Reshaping a nanobody against a DUF5615 domain-containing protein

How can one binding surface suit both bulky tryptophan rings and a helix bearing polar amides, with an acidic residue just past its end? That is the problem posed by this site on a DUF5615 domain-containing protein from a Chloroflexota bacterium. The binder is a 121-residue nanobody with three binding loops, CDR1 to CDR3.

Target sequence: MKIYLDDCAYSKRLKRQLEAAGHQVQTPFDAGLSGQPDDVHLGYAAEHGWALLTYNADDFITLHEQSSAHAGLLIVCQDADMTKNMRYADIVQVVQNLAASDVPIAGQLYVLNYWKW

Starting nanobody: QVQLVESGGGLVQAGGSLRLSCTASGYTDSIVGTAWYRQAPGKERELVAAITRDGRTNYADSVKGRFTISRDNTKNTVSLQMDSLKPEDTAVYYCNAKVLTATGYYPDDFWGQGTQVTVSS

All structures, and all verdicts on whether binding rises, falls or holds, are computed rather than measured. Each step makes replacements in the baseline, the best design so far. Residues belong to the nanobody unless assigned to the target.

What is expected of Asp54Asn/Asn96Met? In CDR2, Asp54 shares a backbone hydrogen bond with target Ala100 and lies near target Asp102, while Asn96 in CDR3 grazes target Trp117. Binding is predicted to improve, and the pair becomes the baseline. Asn54 keeps the bond, and Met96 has no steady partner. Relief of repulsion between two acids is a plausible reason, though neither replacement is tested alone.

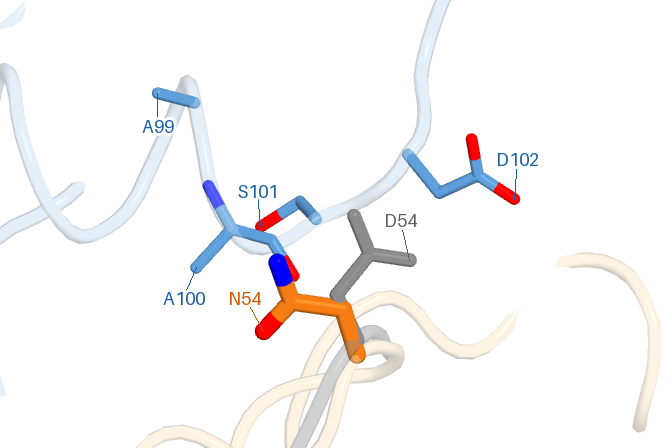
Asp54Asn beside target Ala100 and Asp102, with the old side chain gray, the new one orange and target residues blue. Throughout, dashed lines are the polar contacts of just the one model drawn; a bond that most other predictions lack is treated as absent in the text.

Does Leu100Gln/Pro107Arg loosen the nanobody's hold? In CDR3, Leu100 rests on target Val103, Tyr110 and Trp115, and Pro107 on target Tyr114 and Trp115. Yes, the predicted hold falls sharply, and the pair is dropped. No reliable binding arrangement emerges, perhaps because polar side chains suit this hydrophobic patch poorly.

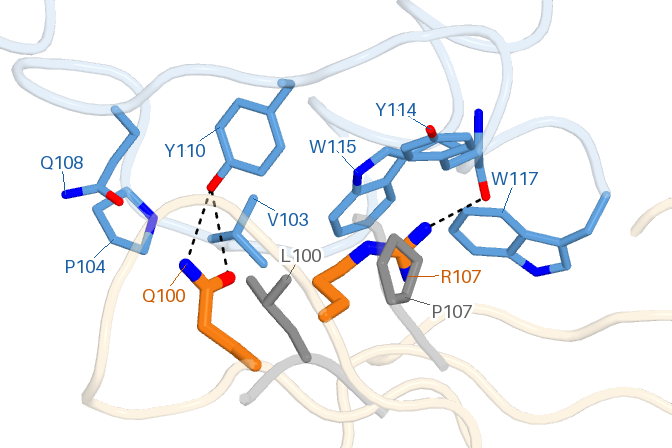
Leu100Gln/Pro107Arg with target Val103, Tyr110, Tyr114 and Trp115.

Which binds more strongly, Ala102Pro or the baseline? Ala102 in CDR3 has no lasting contact with the target. The two are predicted to be about equivalent, so alanine stays. Proline only brushes target Gln108, probably too lightly to matter.

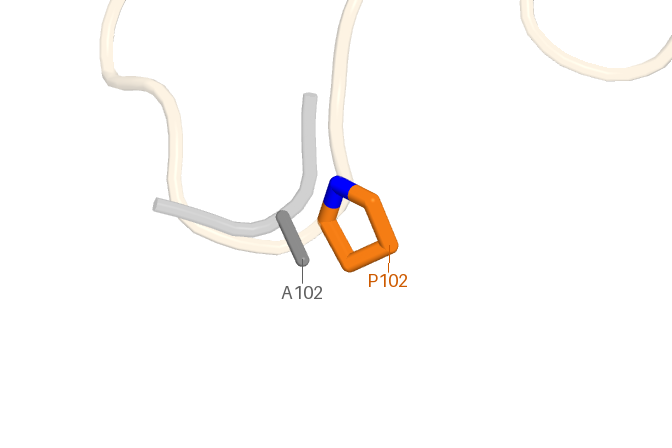
Ala102Pro, with no target residue near enough to draw.

Would Asn54Tyr/Tyr105Met hurt the grip? Asn54 bonds to target Ala100, while Tyr105 in CDR3 lies on target Leu109 and pairs backbones with target Val111. Yes, the modelled grip weakens, and neither is kept. Tyr54 trades its backbone bond for contacts with target Ser101 and Asp102, whereas Met105 retains both partners. The lost bond or the lost ring at 105 could be responsible.

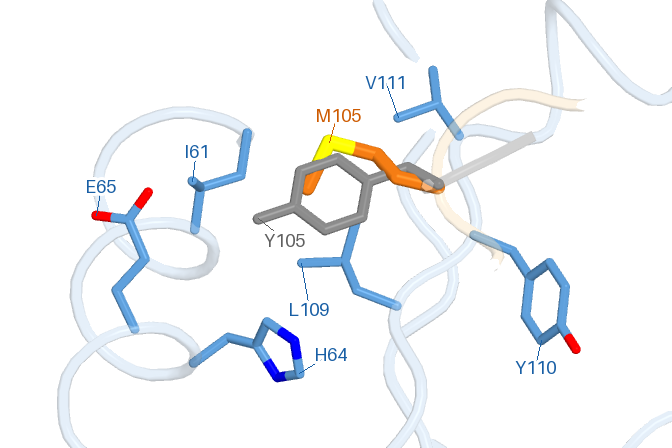
Tyr105Met with target His64, Leu109 and Val111.

Does Asn58Asp hurt binding? Asn58 in CDR2 only skims target Gln93 and Trp117. No, it is predicted to help, and it joins the baseline. Asp58 forms a hydrogen bond to target Trp117, and the nanobody's Ala35 and Met96 now meet that residue too. A better seating of the tryptophan may explain the gain.

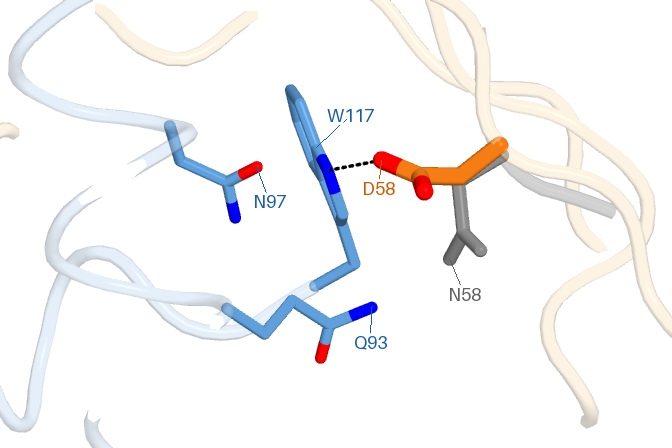
Asn58Asp with target Gln93, Asn97 and Trp117.

Is Thr52Phe predicted to strengthen or weaken binding? Thr52 in CDR2 touches target Ala100 and hydrogen-bonds to its backbone. The prediction is stronger binding, so phenylalanine is carried forward. It gives up that bond but spans target Asn97, Ala100 and Trp117. The broad ring probably fills the space between helix and tryptophan well enough to repay the loss.

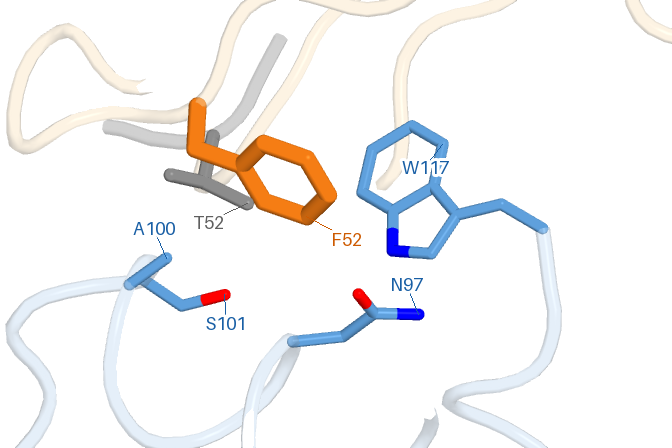
Thr52Phe with target Asn97, Ala100 and Trp117.

How is Gly33Pro/Lys98Arg expected to fare? Gly33 in CDR1 grazes target Trp117, while Lys98 in CDR3 lies against it and bonds to the backbone of target Tyr114. Predicted binding is greatly impaired, and the baseline stands. Arg98 touches both residues without that bond, the nanobody shifts, and CDR2 loses contacts with target Gln96 and Asp102. Either a stiffer CDR1 or arginine's bulkier tip might displace it.

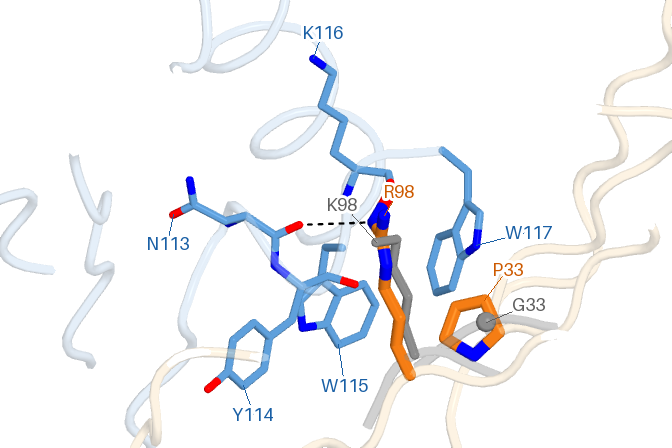
Gly33Pro/Lys98Arg near target Tyr114 and Trp117, with the old binder laid onto the new pose.

Does Ala102Pro reduce the hold of the present baseline? Here Ala102 lightly touches target Gln108. No, the computed hold is essentially unaffected, and alanine again stays. Proline finds no steady partner, which suggests a peripheral position.

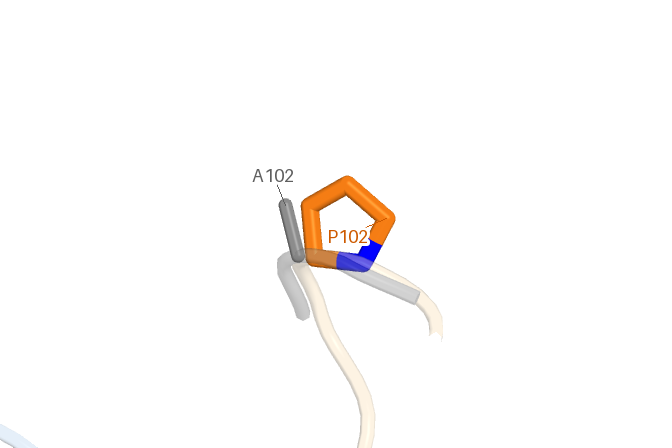
Ala102Pro, with no target residue within drawing range.

How does Arg56Tyr/Leu100Asn rank against the baseline? Arg56 in CDR2 lies along target Gln96 and Ala100, bonding to the former's backbone and to target Asn97. Leu100 covers target Val103, Tyr110 and Trp115. The baseline is predicted to bind more strongly and is retained. Tyr56 keeps only target Ala100, and Asn100 loses target Tyr110. Missing hydrogen bonds and thinner hydrophobic cover could each contribute.

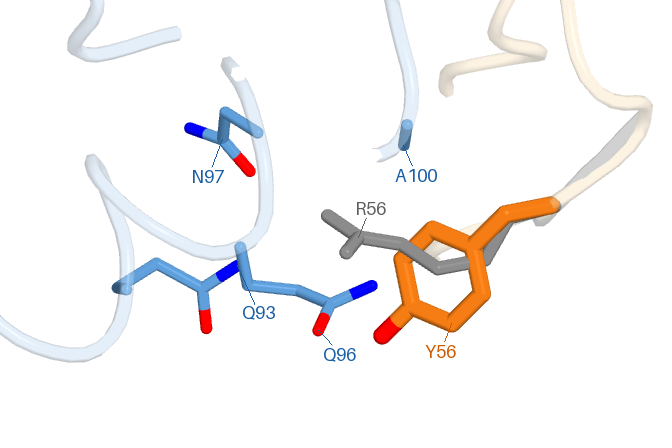
Arg56Tyr with target Gln96, Asn97 and Ala100.

Would Arg53Val/Asp58Tyr hurt the grip? Arg53 in CDR2 leans on target Ser101 and Asp102, while Asp58 by now only skims target Gln93 and Asn97. Yes, the predicted grip is far weaker, and both are discarded. Val53 keeps the same neighbours, and Tyr58 has no stable contact. Removing a positive charge beside target Asp102 may matter, as may the loss of Arg56's bond to target Gln96.

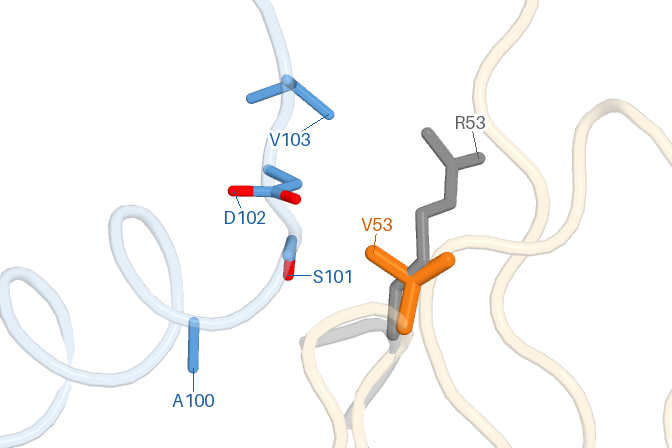
Arg53Val with target Ser101 and Asp102.

Does Thr28Ile hurt binding? Thr28 in CDR1 makes no steady contact. No, expected binding is essentially unchanged, and threonine remains. Isoleucine also finds no partner, so this position probably lies outside the interface.

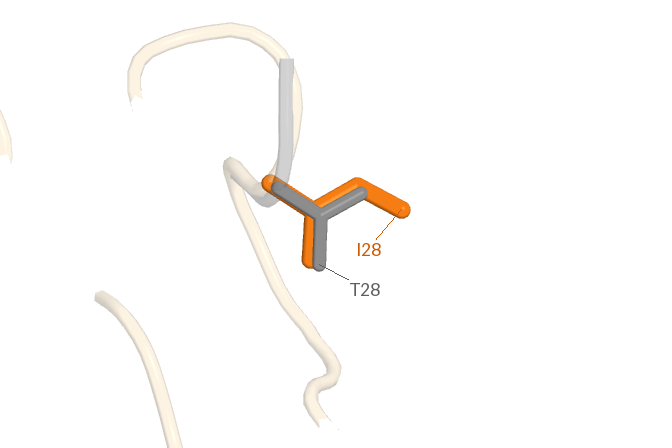
Thr28Ile, with no target residue close enough to show.

Should Asn54His strengthen or weaken binding? Asn54 sits against target Ala100, their backbones hydrogen-bonded. It is predicted to weaken binding, so asparagine stays. His54 makes the same contacts, which therefore do not explain the result.

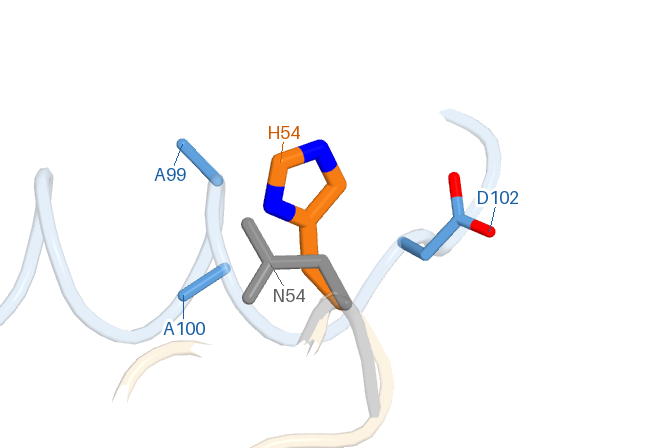
Asn54His with target Ala99, Ala100 and Asp102.

What outcome is expected for Pro107Val? Pro107 nestles against target Tyr114 and Trp115. Predicted binding is comparable, and the baseline is unchanged. Valine meets both rings, although Leu100 loses touch with target Val103 and Trp115. Another compact, nonpolar side chain can apparently stand in for proline.

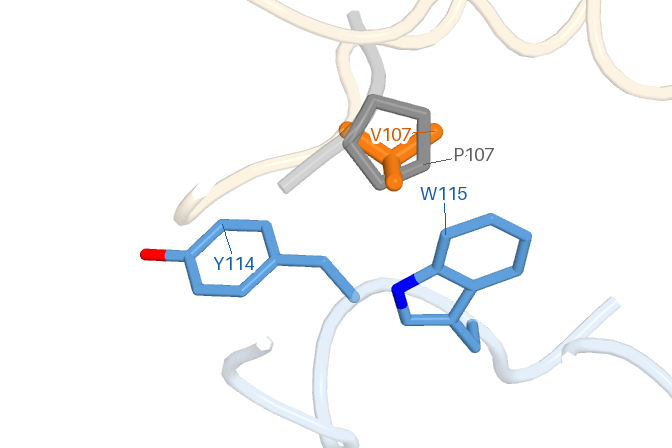
Pro107Val with target Tyr114 and Trp115.

Does Pro107Gly reduce the hold? It replaces the same proline that rests on target Tyr114 and Trp115. Yes, the modelled hold is greatly reduced, and glycine is rejected. It scarcely reaches either ring. Since valine is tolerated, the likely cause is lost side-chain bulk, perhaps with added loop flexibility.

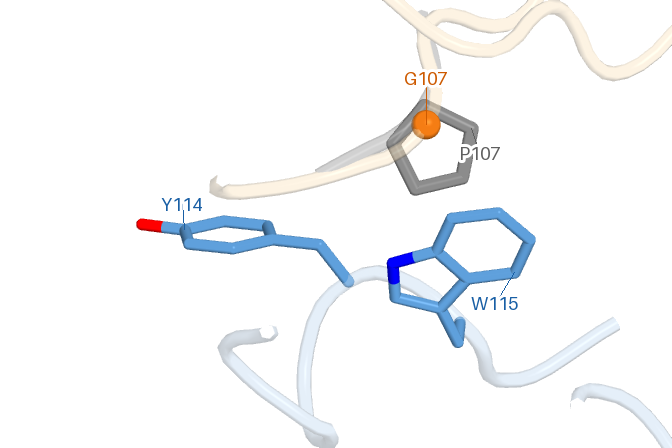
Pro107Gly with target Tyr114 and Trp115.

Which binds more strongly, Phe52Leu or the baseline? Phe52 bridges target Asn97, Ala100 and Trp117. The baseline is computed to be far stronger and stays. Leucine reaches the same residues, but Lys98 and Pro107 lose their links to target Tyr114. A flat aromatic ring may seat the whole interface better than branched leucine or threonine.

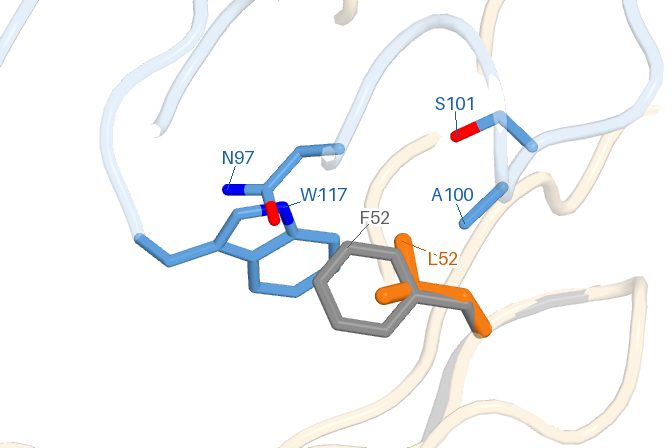
Phe52Leu with target Asn97, Ala100 and Trp117.

Would Thr34Pro/Tyr105Asp hurt the grip? Thr34 in CDR1 brushes target Trp117, while Tyr105 lies on target His64 and Leu109 and pairs backbones with target Val111. Yes, predicted binding is much weaker, and the pair is dropped. The nanobody can no longer be placed with confidence. Proline may distort the backbone, or aspartate may bring charge to a nonpolar contact.

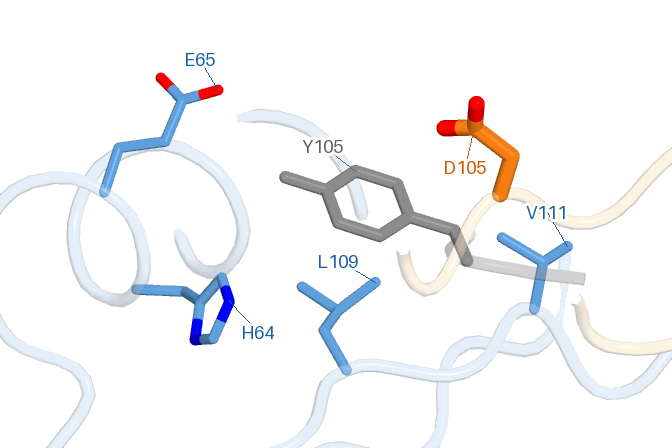
Tyr105Asp near target His64, Glu65, Leu109 and Val111, with the variant laid onto the earlier design's pose.

Does Val32Met/Gly33Ile hurt binding? In CDR1, Val32 fits against target Ser101, Val103 and Trp115, and Gly33 just reaches target Trp117. Yes, predicted binding suffers badly, and neither is kept. No dependable structure of the complex results. Both replacements add bulk, so crowding is a possible cause.

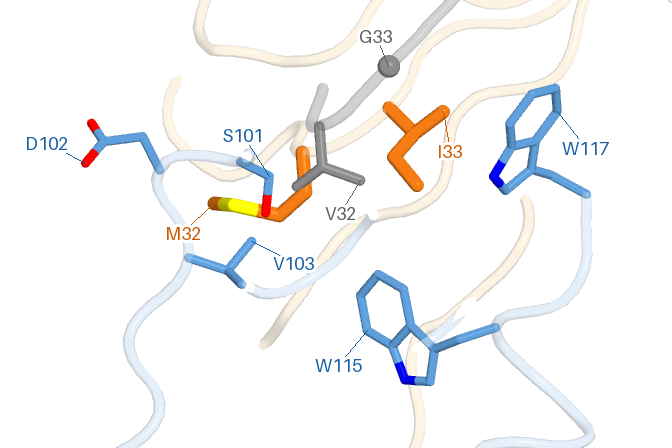
Val32Met/Gly33Ile with target Ser101, Val103, Trp115 and Trp117.

The best design carries Thr52Phe/Asp54Asn/Asn58Asp/Asn96Met. Its interface is modelled with confidence, and it is predicted to bind far better than the starting nanobody.

Final sequence: QVQLVESGGGLVQAGGSLRLSCTASGYTDSIVGTAWYRQAPGKERELVAAIFRNGRTDYADSVKGRFTISRDNTKNTVSLQMDSLKPEDTAVYYCMAKVLTATGYYPDDFWGQGTQVTVSS

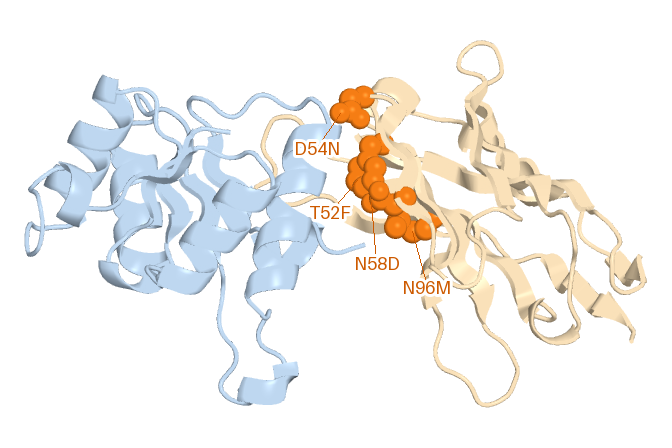
The whole final complex, with the target pale blue, the binder pale orange and side chains that differ from the start as orange spheres.

The predictions favor a binder that encloses the target's aromatic residues. Target Trp117 is surrounded by the nanobody's Ala35, Tyr37, Leu47, Phe52, Met96 and Lys98, with an aromatic ring preferred at 52. Target Tyr114 and Trp115 suit a compact nonpolar residue at 107, either proline or valine. Val32 and Leu100 cover the neighbouring hydrophobic surface, and Tyr105 pairs with the target's strand. Along the helix and its end, the favored arrangement is polar: Arg53 and neutral Asn54 near target Asp102, Arg56 supplying hydrogen bonds, and aspartate at 58, although its bond to target Trp117 does not persist.

The predictions argue directly against leucine at 52, histidine at 54 and glycine at 107. Less certainly, because these replacements come in pairs, they discourage added bulk or proline at 32 to 34, polar residues at 100, charge at 105 or 107, and giving up Arg53, Arg56 or Lys98.